The starting design was a nanobody set against a Stage 0 sporulation protein A homolog from Bacillota, with all three of its binding loops, CDR1 to CDR3, resting on the target's helices and neighbouring loops. Every structure and binding effect described here was computed, and none was measured.

Target sequence: MRKILIADDEISLRFLISETLDDDDSEIYQAKDGQEALELVYEKKPDLLILDVMMPKLTGYEVIEKLGTDKGNMKIMLLTAKAQLSDREKAMESGADYFLTKPFSPMELLDKVDNIFQLHSKKEEEL

Starting nanobody: QVQLQESGGGLVQAGGSLRLSCAASERYLRIIDMGWFRQAPGREREFLAQISEPGAYAYYAESVKDRTTISRDNAKNTVYLEMNNLNADDTGIYFCAAFARRRGRRRSAHEYWGQGTQVTVSS

The two are predicted to dock like this:
């Protein structure tokens, strides 16, 4: 059972991400701000944290900093508003493992998460 | 399987507006996101706007953001595109797209496309 935590203060975006990643083999949790994100990391111990940079209470960078070594083997994907080199470099220096630039398509998000969990199988045919 | 039917295309005067609709028909898939793209002759397909369900998260290409509105009628499973202040560069085929999947089955996710509707802007 893969555990995914989505931390973003925009409720519509959290729902889009949750609907996109819905899977019987995954359990998805949501946090509305950085403090709740930090609390849920300790409570649920997710395998993947999808973490917005700009959030109330704690920014995504502050969440990563406060976790420190408690991050363990959890992967962190930052959501950033820009694909500019400076934003990417700051994300990589923060201790995040991956990043995704907003706006993104559902397929782009799904492909990225599949890469993180190494789920590279063919798509199912529909009948 | 999602089938998409665009409507509302045709000839429009420069400075005018267009209003397109796209009705989705499907039985077993959740439509998570619907959007609009366009393709001018000899050019690549260009993203315009996208809107999600249930929270109606909408976003737009920067080039059209100031004159474009996307909306959705969940009861009719229909998405709409309204674009104002049209000019000749807006001529092209406008496509509806939907991202859809089965509940609980990540690998069922697919992006579906309509056949497109022609919009021609005259001066």

Residues are numbered sequentially along each chain, not by an antibody scheme. In CDR1, Arg30 formed salt bridges with the target's Glu19 and Asp22, while Asp33 lay against the target's Pro106. In CDR2, Tyr57 covered the target's Glu10, Ser12, Leu13 and Leu16. CDR3 placed Phe99 on the target's Thr20, Pro106 and Met107, and its Arg101 and Arg106 paired with target aspartates.

Trial 1 put leucine in place of Arg101, and the predicted interface was far less stable. The arginine had formed a salt bridge with the target's Asp22 and hydrogen bonds to the backbone of Thr20 and Asp22. Leucine can do neither, which probably explains why the variant had no reliable placement on the target.

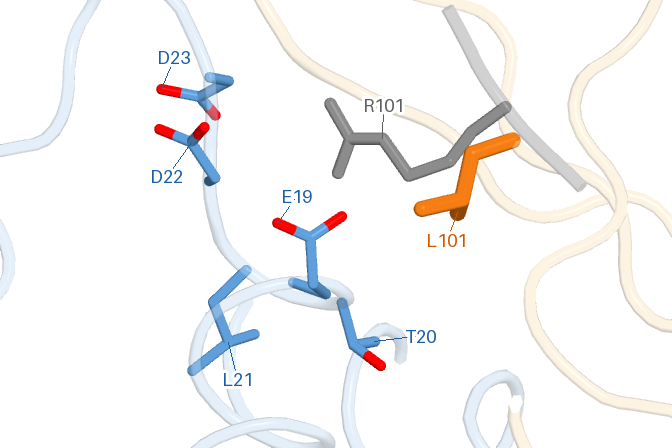
Leucine (orange) in place of Arg101 (gray), with the target's Glu19 through Asp23 in blue. Throughout, dashed lines are the polar contacts of just the one model drawn; the text follows the consensus of the predictions, so the two can differ.

Trial 2 combined glycine in place of Glu53, isoleucine in place of Ser108 and tyrosine in place of His110. It was predicted to fall far short of the current lead, still the starting design. Glu53 in CDR2 had no steady partner, and the two CDR3 residues only grazed the target's tail around Glu124, so the contacts do not explain the loss.

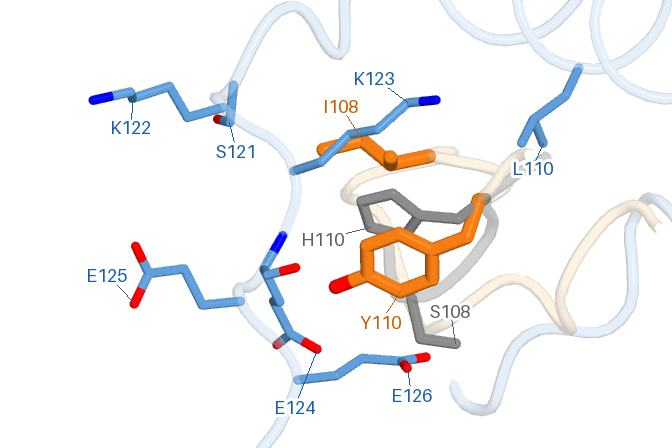
Tyrosine in place of His110 and isoleucine in place of Ser108, overlaid on the earlier pose near the target's Ser121 through Glu126.

Trial 3 used tyrosine in place of Leu29, serine in place of Arg101 and proline in place of Tyr112, greatly weakening predicted binding. Of the replaced residues, only Arg101 had held the target steadily. Losing its bonds to the target's Thr20 and Asp22 is a likely cause, though proline might also have distorted CDR3.

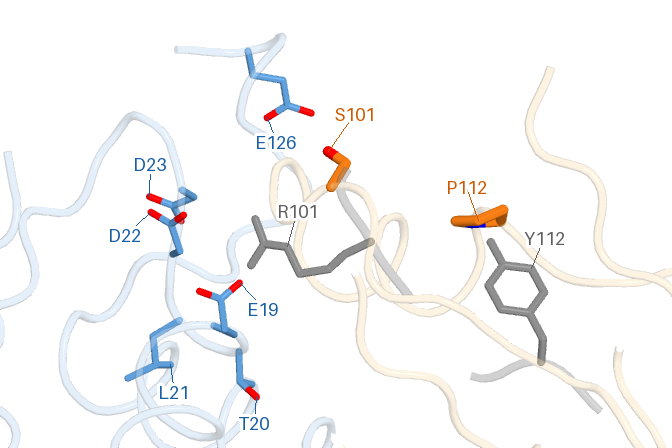
Serine in place of Arg101 and proline in place of Tyr112, with the target's Thr20, Asp22 and Glu126.

Trial 4 brought leucine in place of Gly55, glutamate in place of Arg107 and tyrosine in place of Ser108. The modelled interface was much less stable. Gly55 in CDR2 had hydrogen-bonded through its backbone to the target's Ser12, and Arg107 had leaned on the target's Ser121 and Glu124. Leucine may have crowded the first site, or glutamate may have been repelled at the second.

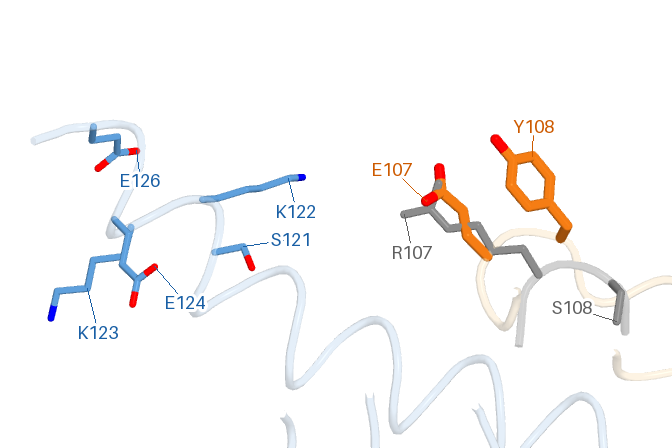
Glutamate in place of Arg107 and tyrosine in place of Ser108, with the target's Ser121 through Glu124.

Trial 5, with aspartate in place of Gly55, asparagine in place of Tyr57 and tyrosine in place of Arg106, was predicted to underperform the current lead badly. It removed both the ring covering the target's Leu13 and Leu16 and the charge paired with the target's Asp23 and Asp114. Either loss could have mattered, as could giving up the glycine.

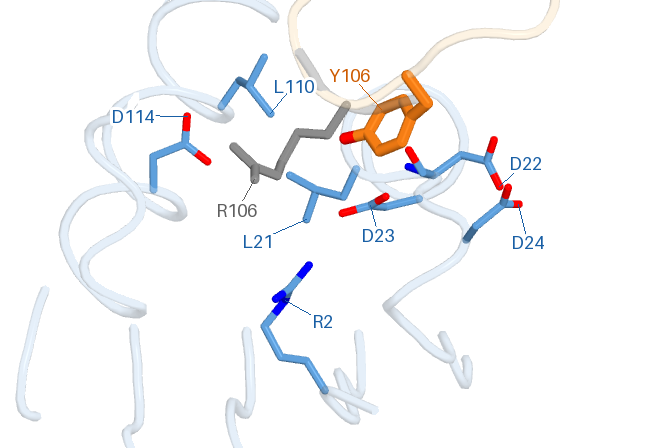
Tyrosine in place of Arg106, overlaid on the earlier pose near the target's Asp23, Leu110 and Asp114.

Trial 6 tested tyrosine in place of Arg106 alone, and computed binding was far weaker, with no dependable bound arrangement. Although the arginine had sat near the target's like-charged Arg2, it had also bridged to the target's Asp23 and Asp114. Tyrosine might suit the target's nearby Leu110 and Leu119, but apparently could not make up for those salt bridges.

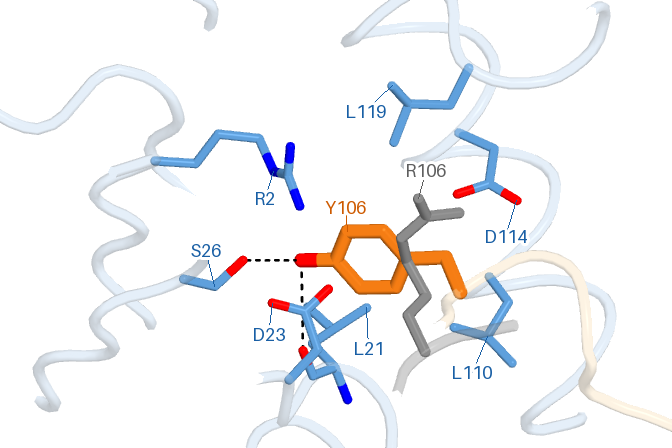
Tyrosine in place of Arg106, with the target's Arg2, Asp23, Leu110, Asp114 and Leu119.

Trial 7 put threonine in place of Ile32, tyrosine in place of Arg106 and leucine in place of Tyr112. The interface was predicted to be far less stable. Ile32 in CDR1 had rested on the target's Glu19, while Tyr112 had no consistent contact. Since the Arg106 swap was damaging by itself, this trial says little about its companions.

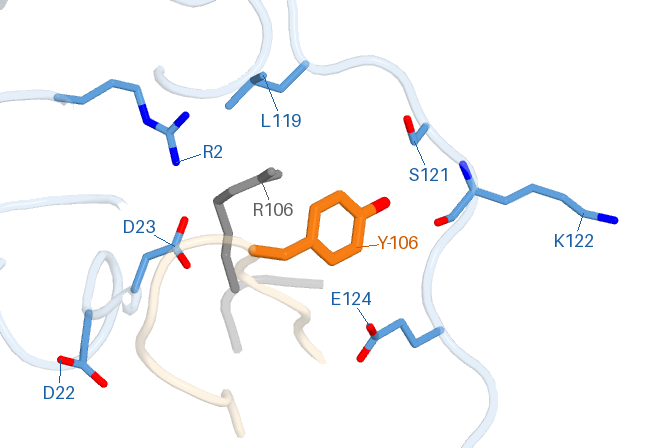
Tyrosine in place of Arg106, superimposed on the earlier pose with the target's Arg2, Asp22, Asp23 and Leu119.

Trial 8 introduced histidine in place of Leu29, arginine in place of Glu53 and serine in place of Phe99, and its predicted standing was far below the current lead. Of these, only Phe99 had steady contacts, with the target's Thr20, Pro106 and Met107. A small, polar serine would probably leave that largely nonpolar patch uncovered.

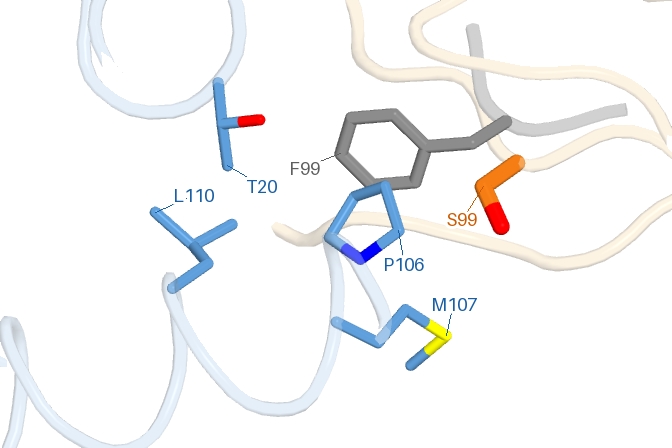
Serine in place of Phe99, with the target's Thr20, Pro106, Met107 and Leu110.

Trial 9 combined leucine in place of Arg101, lysine in place of Arg107 and aspartate in place of Ser108, sharply weakening modelled binding. Lysine kept the positive charge at position 107, but the salt bridge to the target's Asp22 was again taken from position 101. That swap had been enough in trial 1, and the other two did not rescue it.

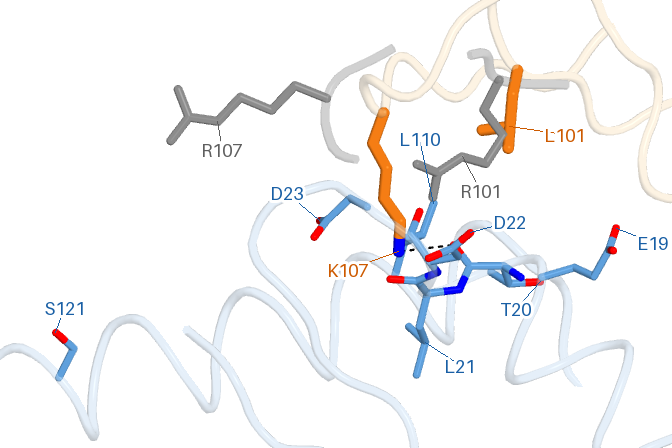
Lysine in place of Arg107 and leucine in place of Arg101, with the target's Thr20, Asp22 and Ser121.

Trial 10 put arginine in place of Leu29. The predicted interface was more stable, and this variant became the current lead. The CDR1 leucine had made no lasting contact, whereas arginine brushed Glu125, Glu126 and Leu127 at the end of the target. The binder's Tyr28 also settled against the target's Leu127, and the backbone of Arg106 gained a hydrogen bond to the target's Asp23, although Arg107 left the target's Glu124. A positive charge plausibly suited the acidic tail, but its touch was so light that the gain may have come from the adjustments around it.

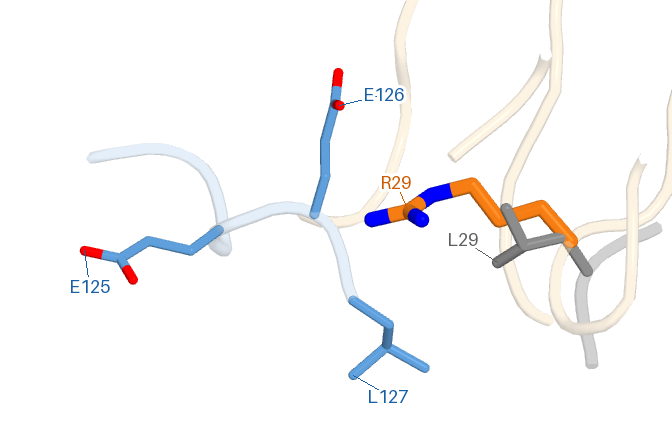
Arginine in place of Leu29, with the target's Glu125, Glu126 and Leu127.

Trial 11 added valine in place of Ile32, glycine in place of Glu53 and tyrosine in place of His110. It was predicted to trail the current lead by a wide margin. In that lead, Ile32 met the target's Glu19, Glu53 skimmed the target's Phe15, and His110 hydrogen-bonded to the backbone of the target's Glu124. Losing that bond or loosening CDR2 with glycine may have hurt, but as in trial 2, the swaps were not separated.

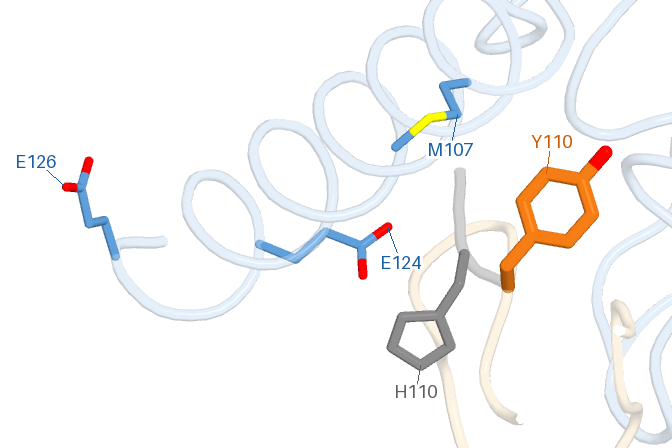
Tyrosine in place of His110, with the target's Met107, Glu124 and Glu126.

Trial 12 used phenylalanine in place of Arg29 and isoleucine in place of Asp33. Together they strengthened predicted binding, and both were carried forward. Asp33 had touched only the target's Pro106, while isoleucine reached Leu16 as well. A hydrocarbon side chain should suit those nonpolar partners better than a carboxylate, which is costly to shield from water. Phe29 found no steady partner, though neither swap was tested alone.

The nanobody also shifted. Its Phe37, Gln50 and Tyr57 gained contacts with the target's Ser105, Pro106 and Phe15, respectively. In exchange, Arg30 lost its salt bridge to the target's Glu19, and Tyr28 and Ser52 parted from the target's Leu127 and Leu16.

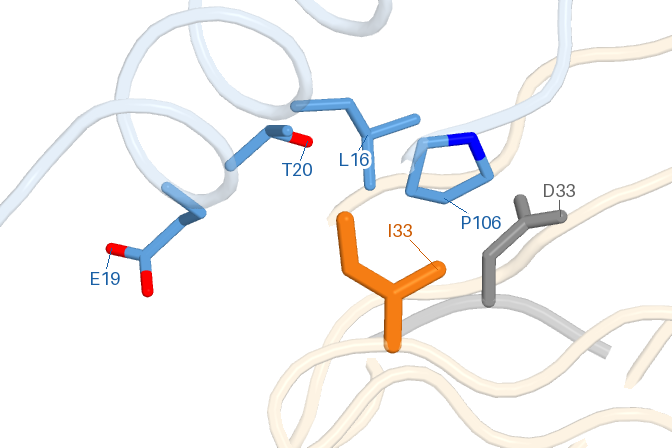
Isoleucine in place of Asp33, with the target's Leu16, Glu19, Thr20 and Pro106.

Trial 13 brought valine in place of Ile32, serine in place of Pro54 and isoleucine in place of Ser108. The modelled interface was more stable, making this the current lead. Positions 54 and 108 had no steady contact before or after, and the shorter Val32 only grazed the target's Glu19. The gains lay elsewhere: Ile33 spread onto the target's Glu19 and Thr20, and the backbone of Glu53 hydrogen-bonded to that same glutamate, while Phe37 left the target's Ser105. The swaps may have let CDR1 and CDR2 settle more closely, but none can be credited individually.

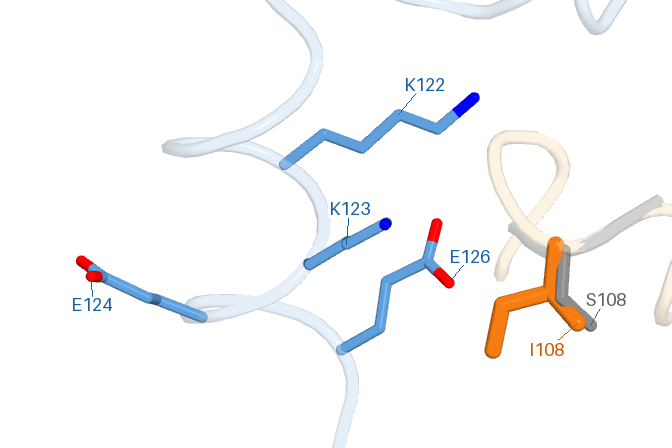
Isoleucine in place of Ser108, with the target's Lys122, Lys123, Glu124 and Glu126.

Trial 14, with tyrosine in place of Ile51, tyrosine in place of Glu53 and glutamine in place of Phe99, was predicted to do far worse than the current lead. Phe99 by then covered the target's Leu110 as well as Thr20, Pro106 and Met107, and a polar amide seems a poor match for that surface. The bulky tyrosines could also have disturbed CDR2 near the target's Leu16 and Glu19. No trustworthy pose emerged to settle the matter.

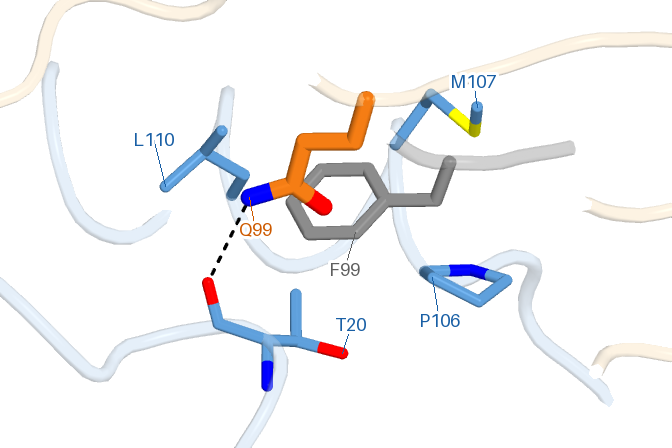
Glutamine in place of Phe99, with the target's Thr20, Pro106, Met107 and Leu110.

Trial 15 put valine in place of Ile33, tyrosine in place of Glu53 and serine in place of Arg101, greatly weakening computed binding. Valine kept the target's Leu16 and Pro106 but no longer reached Glu19 or Thr20. Tyr53 made only glancing contact with the target's Glu19, without the backbone hydrogen bond, and Ser101 lost the arginine's bonds to the target backbone. The nanobody moved, and Arg106 gave up its hold on the target's Asp22 and Asp23. The shorter side chains at 33 and 101 probably lacked the reach to maintain this network.

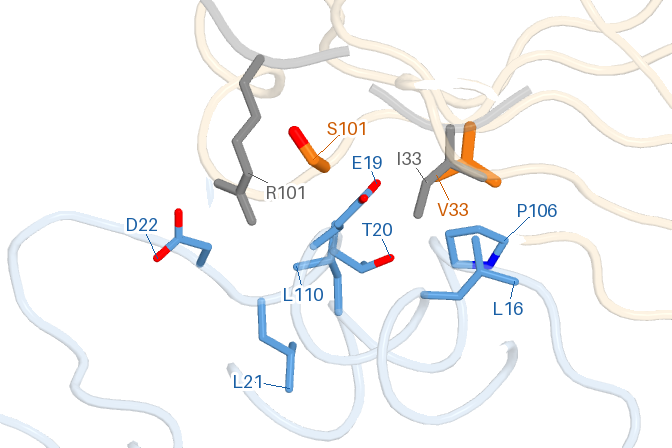
Valine in place of Ile33 and serine in place of Arg101, with the target's Leu16, Glu19, Thr20, Asp22 and Pro106.

Trial 16 combined leucine in place of Ile33, aspartate in place of Tyr59 and asparagine in place of Arg106. The predicted interface was far less stable. Tyr59 in CDR2 had lain on the target's Glu10 and Leu13, an unwelcoming setting for a negative charge. Neutral asparagine could not keep the salt bridges that Arg106 by then made with the target's Asp22 and Asp24. With those likely costs alongside it, leucine at 33 could not be judged.

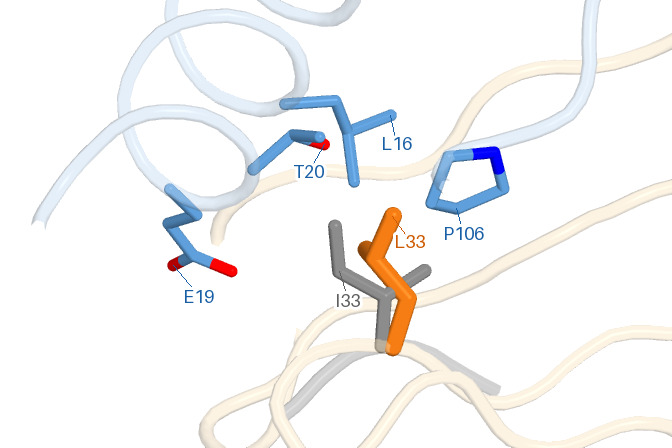
Leucine in place of Ile33, overlaid on the earlier pose with the target's Leu16, Glu19, Thr20 and Pro106.

Trial 17 tested leucine in place of Phe99 alone. It was predicted to underperform the current lead, though less severely than the other setbacks. Leucine retained the target's Thr20, Pro106 and Leu110 but lost Met107, while the binder's Phe37 regained the target's Ser105. A nonpolar side chain apparently preserved most of the fit, but the broader ring covered more of the patch.

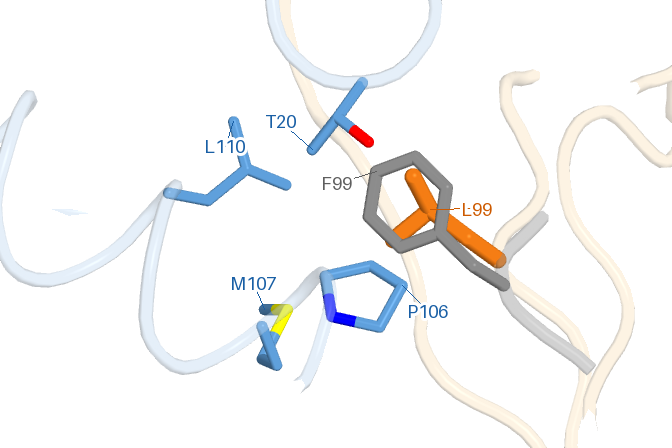
Leucine in place of Phe99, with the target's Thr20, Pro106, Met107 and Leu110.

The best design overall came from trial 13. It carried phenylalanine in place of Leu29, valine in place of Ile32, isoleucine in place of Asp33, serine in place of Pro54 and isoleucine in place of Ser108. It was predicted to be far better than the start, with a confidently modelled interface.

Final nanobody: QVQLQESGGGLVQAGGSLRLSCAASERYFRIVIMGWFRQAPGREREFLAQISESGAYAYYAESVKDRTTISRDNAKNTVYLEMNNLNADDTGIYFCAAFARRRGRRRIAHEYWGQGTQVTVSS

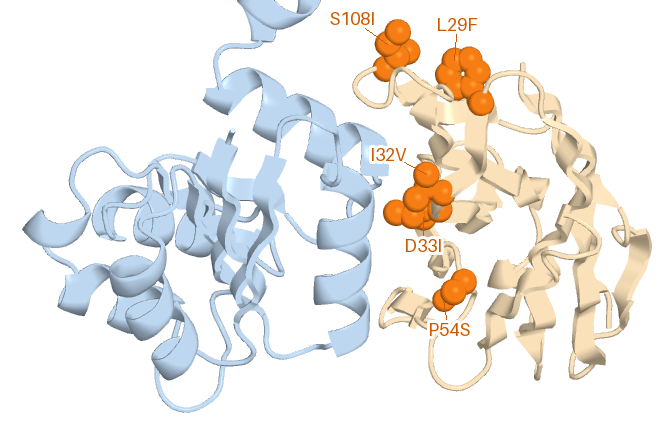
The whole final complex, with the target in pale blue, the binder in pale orange and the side chains that differ from the start as orange spheres.

For this target, the predictions favor a nonpolar centre, with isoleucine at binder position 33 spanning the target's Leu16, Glu19, Thr20 and Pro106, and phenylalanine at 99 covering its Thr20, Pro106, Met107 and Leu110. Beside that centre, they favor long, positively charged side chains facing the target's acidic loop from Asp22 to Asp25. Single swaps support keeping Arg101, which hydrogen-bonded to the target backbone, and Arg106, which supplied salt bridges. The case is less direct for Arg107, which ended up paired with the target's Asp25, and for Tyr57 and Tyr59, which lay along the target between Glu10 and Phe15, because each was changed only in company.

The predictions argue against uncharged replacements at 101 or 106 and a smaller side chain at 99. With less certainty, they also argue against polar or charged residues at 33 and 99, where the binder meets the target's nonpolar patch.